Client: The target is a transglycosylase SLT domain-containing protein from Cytophagales: MLILLSYVKENQAAFGAKVSQVASSLGIDPNELMIVMYKESKLNHRVVNSQSGATGLIQFMPSTARSLGTTTAALAAMSNLQQLDYVERYLRTYKGRMKRLIDVYLAVFYPAAMGKASNYVIAKSGSTVYNQNAGLDINRNGAITISDIESWLLSQLPKEAQNYESKKKAIG
The starting nanobody, numbered sequentially, is: QVQLQESGGGLVQAGGSLRLSCAASGNTYGIIAMGWYRQAPGKEREFVAGIMFEDINYADSVKGRFTISRDNAKNTVYLQMNSLKPEDTAVYYCAARNLPTQAYYWGQGTQVTVSS

Predicted complex (target, then binder):
């Protein structure tokens, strides 16, 4: 069952079906694709960040849109169904590298960190970036890791998504 | 609110060098990345170099010529631009990225002009 569909205000049934098709073609969990799009735009394909120009379901940056053969202006005029074609094109670069929720999120948010283990340290105590983000060090061991980013991501999601990921980990 | 103050732009001959600076001030809580984008006339803004947490990334067009670095004590990032080419001519923007809000903050831009 596809989660978070209640947040999709246009073309809900067709959108859900197309998300499942896109996720299948990428070899990823369709619910985790929904989660990442929720995190980026709350599943509102019309969102435009006026400062950065980031647009749509996964907040395409203008340079990213151009590399995919479109523009952020064109993406803003598209339906959510049409934008999913570009979501698929973007994520195709990372096909085979997205096994976990955090992989799908990093592909959109922080691709340079993809492929790192959960315990990979991205910031250490004493650095400015650590001090500016110390709340991410949940276990207070002086390191912010990939797993800390994943825990933070989960904490930002509706309970439906948190429950889905919790059950998935218990089975897996 | 985060304010970004850029400096160091100017006119330089091809093959020359410039060093750009960007100082972040105001509420920097949640900032996870700082870096540089550039926009040439008639083109869209493009990524140049960035530091995200402890990881550094460069656009392919500047690898080996540009070096990004950070002074943690001053909350400042630098872009050392060597072997400059006319195609590097652009307005260079400092950017910062906030994790909790996913907001981007931009500086005012500094002009870099590389004459042939």
């Amino acid at each position: 069952m596809l989660i978070l569909l209640s947040y999709v205000k246009e073309n809900q049934a067709a959108f859900g079906a197309k998300v499942s098709q896109v996720a299948s073609s990428l070899g990823i969990d369709p619910n985790e694709l929904m989660i990442v799009m929720y995190k980026e735009s709350k599943l509102n394909h019309r969102v435009v960040n006026s400062q950065s120009g980031a647009t749509g379901l996964i907040q395409f940056m203008p340079s990213t849109a151009r590399s995919l053969g479109t523009t952020t202006a064109a993406l803003a005029a598209m339906s959510n169904l049409q934008q999913l074609d570009y979501v698929e094109r973007y994520l195709r670069t990372y096909k085979g590298r997205m096994k976990r929720l955090i992989d799908v999120y990093l592909a959109v948010f922080y691709p340079a960190a993809m492929g790192k283990a959960s315990n990979y340290v991205i910031a250490k105590s004493g650095s400015t970036v650590y001090n500016q983000n110390a709340g991410l060090d949940i276990n207070r061991n002086g390191a912010i890791t990939i797993s800390d980013i994943e825990s933070w991501l989960l904490s930002q999601l509706p309970k439906e998504a948190q429950n889905y990921e919790s059950k998935k980990k218990a089975i897996g | 609110q985060v304010q970004l103050q850029e400096s160091g732009g100017g006119l330089v001959q091809a093959g020359g060098s410039l060093r750009l600076s960007c100082a972040a001030s105001g509420n920097t809580y949640g900032i996870i990345a700082m870096g540089w984008y550039r926009q040439a006339p008639g083109k869209e803004r493009e990524f140049v170099a960035g530091i995200m947490f402890e990881d550094i990334n460069y656009a392919d067009s500047v690898k080996g010529r540009f070096t990004i670095s950070r002074d943690n004590a001053k909350n400042t990032v630098y872009l050392q631009m060597n072997s400059l080419k006319p195609e590097d001519t652009a307005v260079y923007y400092c950017a910062a990225r906030n994790l909790p809000t996913q907001a981007y903050y931009w500086g005012q831009g500094t002009q870099v002009t590389v004459s042939s």

Consultant: All structures here are computed, as is every verdict on whether binding rises, falls or holds; nothing is measured.

Client: What does T28L do in the binder's CDR1?

Consultant: It is predicted to be neutral. Leucine gives up threonine's hydrogen bond to target Q132 but still rests against it, so that bond looks dispensable. The starting design remains the incumbent.

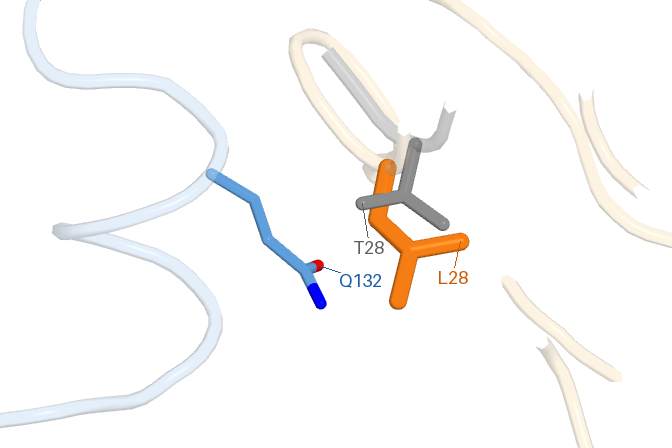
T28L beside target Q132, with the old side chain gray, the new one orange and target residues blue. The close-ups each come from a single predicted structure, whose polar contacts are dashed; a bond that most other predictions lack is treated as absent in the text.

Client: And I31Y/E54I/Q102S, spanning all three CDRs?

Consultant: Predicted binding is weaker. The original residues hydrogen-bond to target N133, I122 and E40 respectively, the first two through their backbones. The variant has no reliable pose, so the cause is unclear.

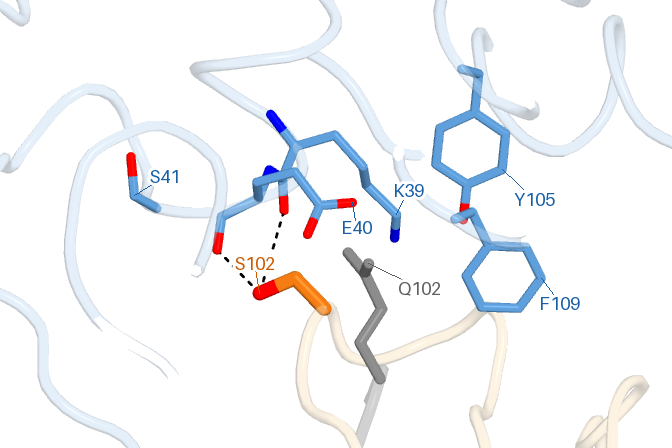
Q102S near target K39, E40 and F109.

Client: What about F53Y in CDR2?

Consultant: It is predicted to be deleterious. F53 lies against target Y110, I122 and V129. A hydroxyl may be costly in that greasy patch, though the variant cannot be placed with confidence.

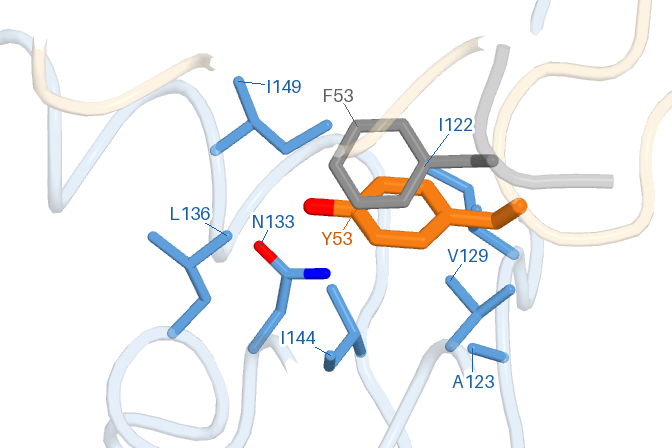
F53Y among target I122, V129 and I149.

Client: How does Q102N fare in CDR3?

Consultant: It scores above the incumbent and replaces it. Glutamine hydrogen-bonds to target E40, whereas asparagine bonds through its backbone to target N49. The shorter amide may let the loop settle more comfortably.

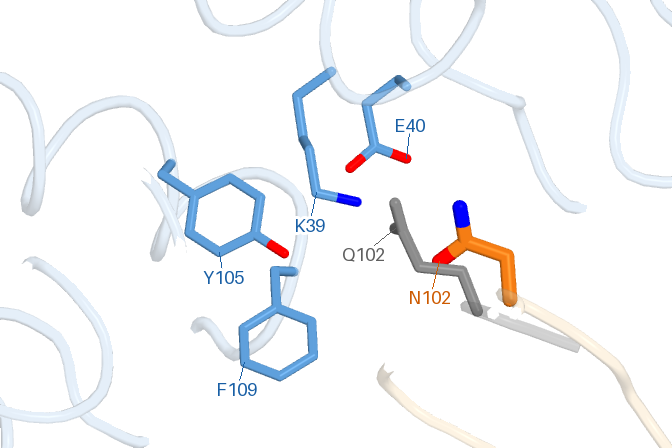
Q102N near target K39, E40 and F109.

Client: What happens with T28P/F53Y/R97V?

Consultant: Predicted binding is far weaker. Proline cannot keep threonine's bond to target Q132, and valine cannot keep arginine's to the backbone of target F109. F53Y is already unfavorable alone, but without a trustworthy pose I cannot divide the blame.

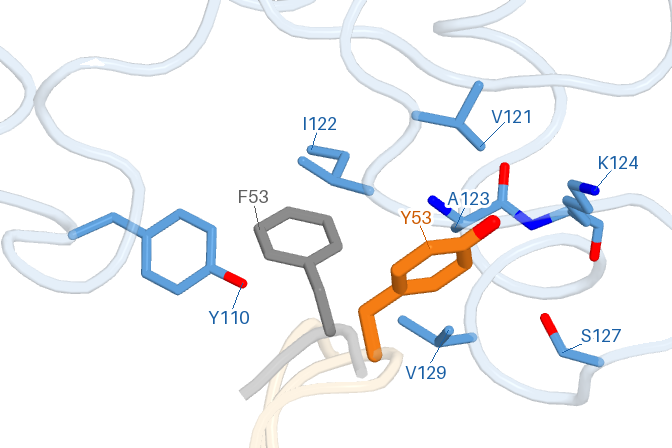
F53Y near target Y110, I122 and V129, with the variant laid onto the earlier design's pose.

Client: And I31Y/N102G/A103L?

Consultant: The set is predicted to be harmful. Backbone hydrogen bonds from position 31 to target N133 and from 102 to target N49 disappear, and L103 only grazes N49. A new backbone bond from binder P100 to target K39 apparently fails to compensate.

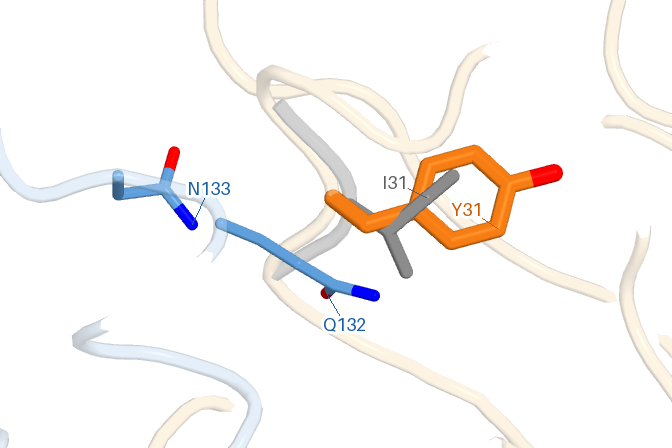
I31Y beside target Q132 and N133.

Client: What does L99I do in CDR3?

Consultant: It scores below the incumbent. Leucine nestles against target F109, L136 and W152; isoleucine, branching nearer the backbone, misses L136. Binder T28 also loses its bond to target Q132, and binder N72 leaves target T128. Shape seems to matter alongside hydrophobicity.

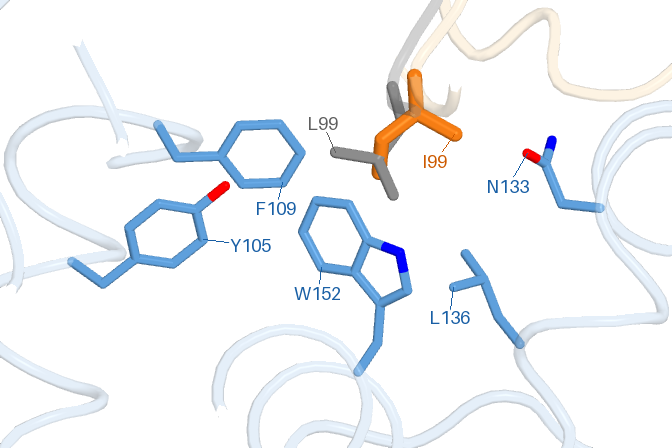
L99I among target F109, L136 and W152.

Client: And Y29F in CDR1?

Consultant: It is predicted to be strongly deleterious. Y29 leans on target Q132, and the edit removes only a hydroxyl. The variant's placement is uncertain, and the contacts don't explain so large a drop.

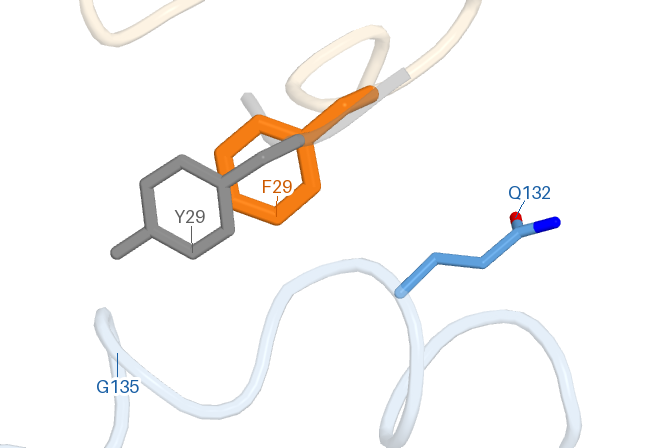
Y29F near target Q132 and G135.

Client: How about M52P/N102W/Y104N?

Consultant: Predicted binding is much weaker. In the incumbent, M52 touches target F109 and Y110, N102 bonds to target N49, and Y104 covers target Q51, S52 and M61. Proline's rigidity, tryptophan's bulk or the lost ring at 104 could each contribute; no dependable pose emerges.

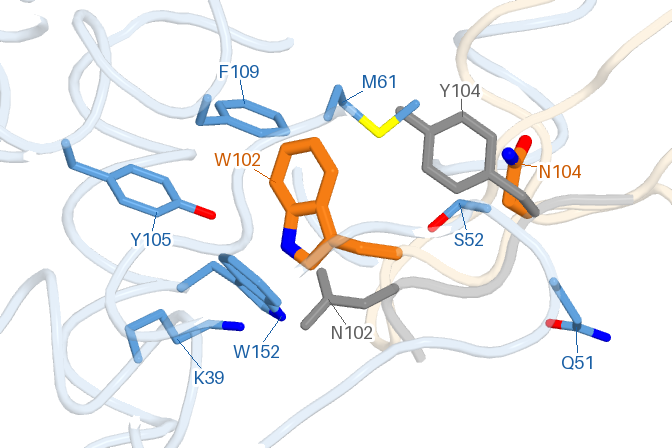
N102W and Y104N near target K39, Q51, S52 and M61, with the variant laid onto the earlier design's pose.

Client: What about L99M?

Consultant: It is predicted to be beneficial and joins Q102N in the incumbent. Methionine keeps target F109, L136 and W152 and also reaches I149. Its flexible, unbranched chain probably follows this hydrophobic pocket better than leucine or isoleucine.

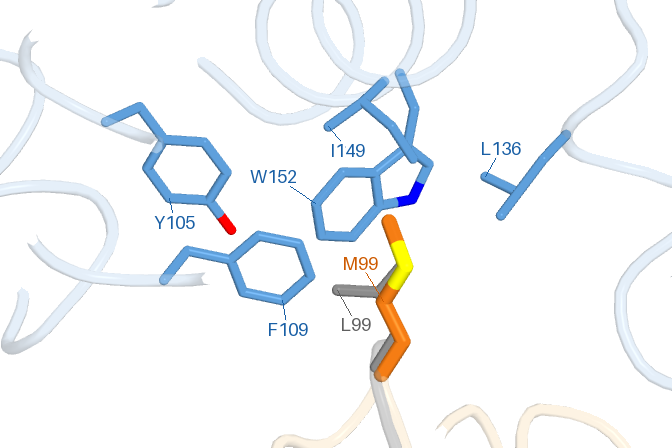
L99M among target F109, L136, I149 and W152.

Client: And I32V/M52F/A103D?

Consultant: Predicted binding is far stronger, and all three edits carry forward. V32 keeps isoleucine's contact with target F109. F52 gives up methionine's contact with F109 and backbone bond to target Y110, but spreads across Y110, A113, I122 and I149. D103 hydrogen-bonds to target N49, where alanine had no steady partner.

Elsewhere, binder A33 and F47 gain target Y110 and A112, while binder F53 and D55 let go of Y110. A ring filling a hydrophobic hollow is a plausible advantage, but no edit is isolated.

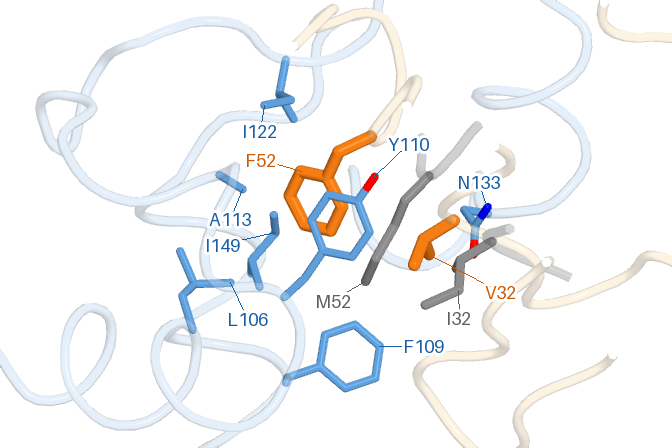
M52F and I32V near target F109, Y110, A113, I122 and I149.

Client: What does G30K/A33W/Y105D do to the binder?

Consultant: It scores far below the incumbent. Lysine loses glycine's backbone bond to target Q132, W33 meets target Y110 as alanine did, and D105 loses tyrosine's contact with target Q51. Binder V32 and F47 come away from target F109 and A112. Added bulk may shift the binder, despite new contacts elsewhere.

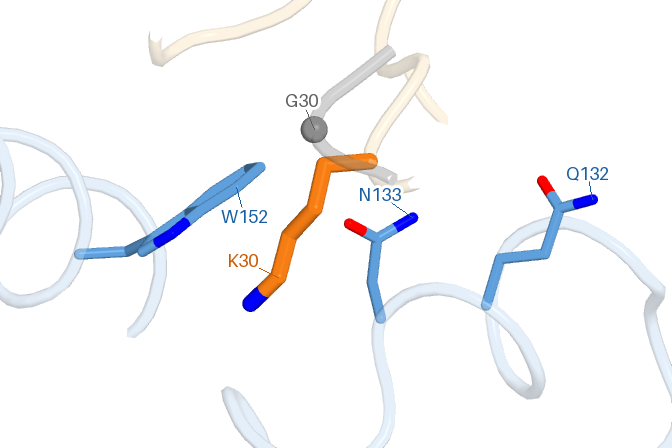
G30K near target Q132, N133 and W152, with the old binder laid onto the new pose.

Client: And F52D/P100L/Y104R?

Consultant: The combination is predicted to be very harmful. F52 occupies the hollow by target Y110, P100 rests on target W152, and Y104 on target M61. Putting charges against nonpolar surfaces is probably expensive, but the variant has no credible pose to confirm that.

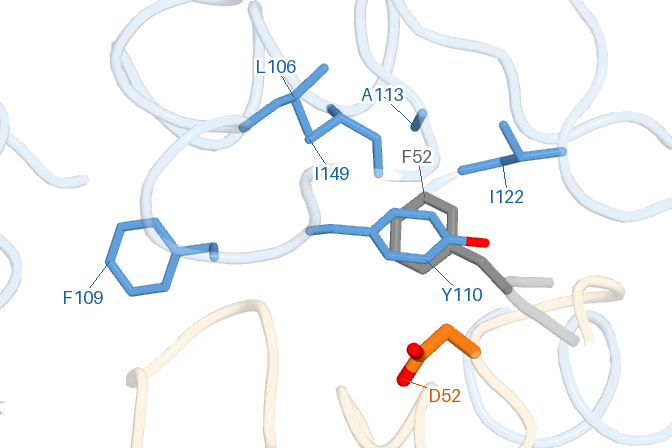
F52D among target Y110, A113, I122 and I149.

Client: How does D103I fare?

Consultant: Predicted binding is weaker. Isoleucine cannot make aspartate's hydrogen bond to target N49 and merely brushes N49 and Q51. Binder M99 also loses contact with target Y105. This amide-lined edge seems to prefer a polar partner.

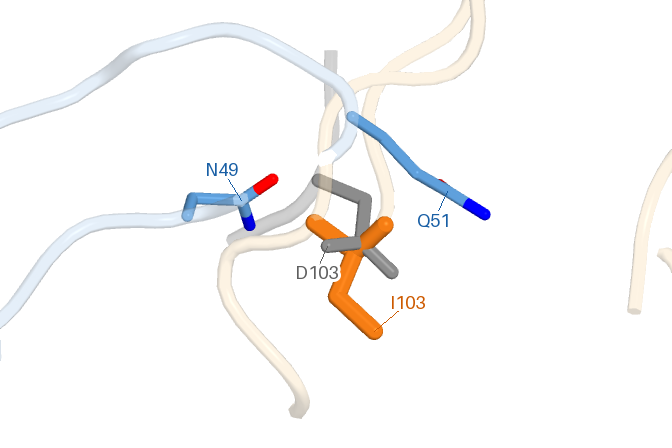
D103I beside target N49 and Q51.

Client: What about Y29R?

Consultant: It is predicted to be harmless, and the incumbent stays. Arginine hardly meets target Q132, and binder N72 loses its backbone bond to target T128. The ring thus looks unnecessary. Given Y29F, a polar tip may matter, although the two edits are made in different backgrounds.

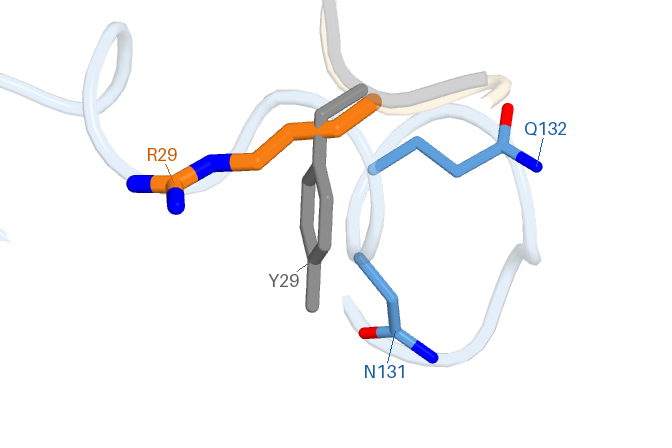
Y29R near target N131 and Q132.

Client: And the binder edits N57L/P100Y/Y105Q?

Consultant: They are predicted to be helpful together, giving a new incumbent. L57 trades asparagine's hydrogen bond to the backbone of target A112 for nonpolar contact with A112 and A113. Y100 keeps proline's contact with target W152 and adds packing and a hydrogen bond with target N133. Q105 loses target Q51.

Binder T28, G30 and I31 shed their bonds to target Q132 and N133, suggesting that new contacts can stand in for CDR1's. Individual credit remains unknown.

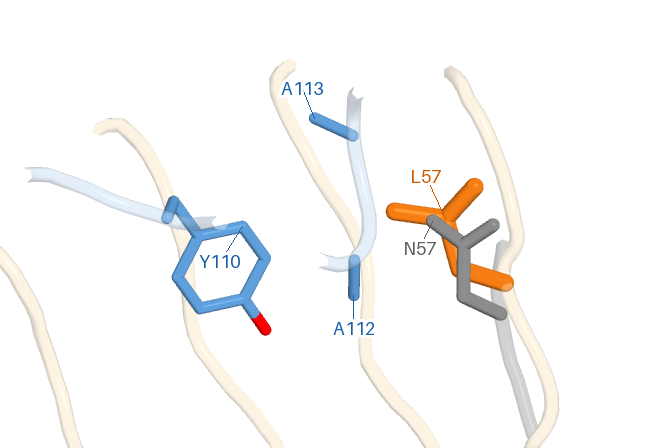
N57L near target Y110, A112 and A113.

Client: What happens with R97Y/M99L/D103Y?

Consultant: Predicted binding is much weaker. Y97 still touches target F109 but loses arginine's bond to its backbone and contact with target Y110. L99 keeps target L136 and W152 but loses F109, as does binder V32. Y103 meets target S52, where aspartate was only skimming N49. A looser grip around F109 is a plausible cause.

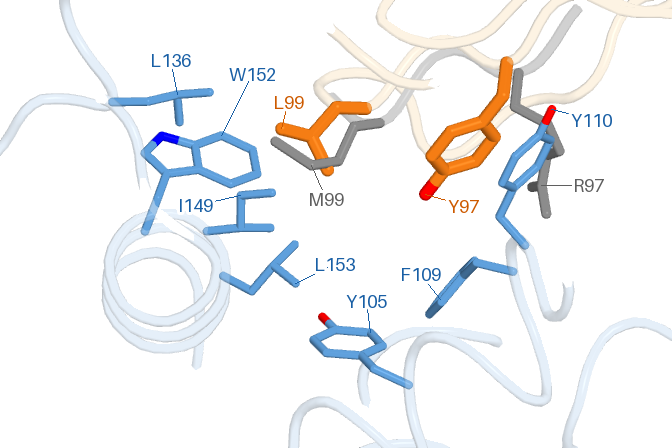
M99L and R97Y near target F109, Y110, L136 and W152.

Client: Which design is best overall?

Consultant: The one carrying I32V/M52F/N57L/L99M/P100Y/Q102N/A103D/Y105Q. Its predicted binding is far stronger than the starting design's, and its interface is modelled with confidence.

Its sequence is: QVQLQESGGGLVQAGGSLRLSCAASGNTYGIVAMGWYRQAPGKEREFVAGIFFEDILYADSVKGRFTISRDNAKNTVYLQMNSLKPEDTAVYYCAARNMYTNDYQWGQGTQVTVSS

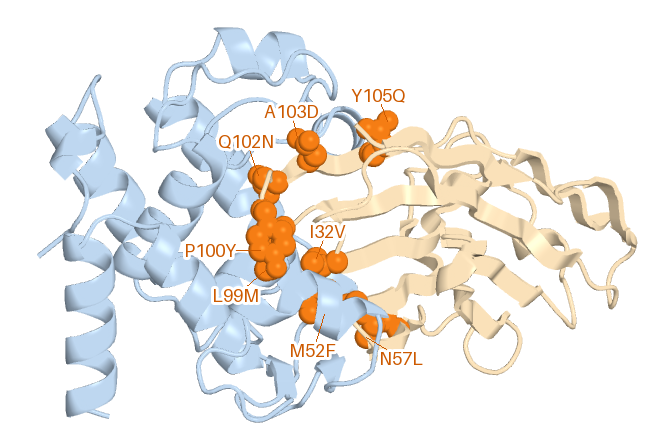
The final complex, with the target pale blue, the binder pale orange and side chains that differ from the start as orange spheres.

Client: What does this target want from a binder?

Consultant: The predictions favor covering its hydrophobic surface from two sides. In CDR2, phenylalanines at 52 and 53 span target L106, Y110, I122, V129 and I149, with L57 on target A112 and A113. In CDR3, flexible M99 meets target F109, L136 and W152, Y100 adds target N133, and Y104 covers target M61. R97 bonds to F109's backbone, and small V32 and A33 rest on F109 and Y110. Several of these preferences rest only on combined edits.

Around the rim they favor polar partners: binder E54 bonds to target I122, K124 and S127, D55 forms a salt bridge with target K116, and N102 bonds to target E40 in the final model. Aspartate beats isoleucine at 103, while 28 and 29 allow some latitude.

They disfavor tyrosine at 53, isoleucine at 99 and phenylalanine at 29 and, less certainly, charge or proline at 52, bulk at 30, 31 or 33, and replacing R97 or Y104.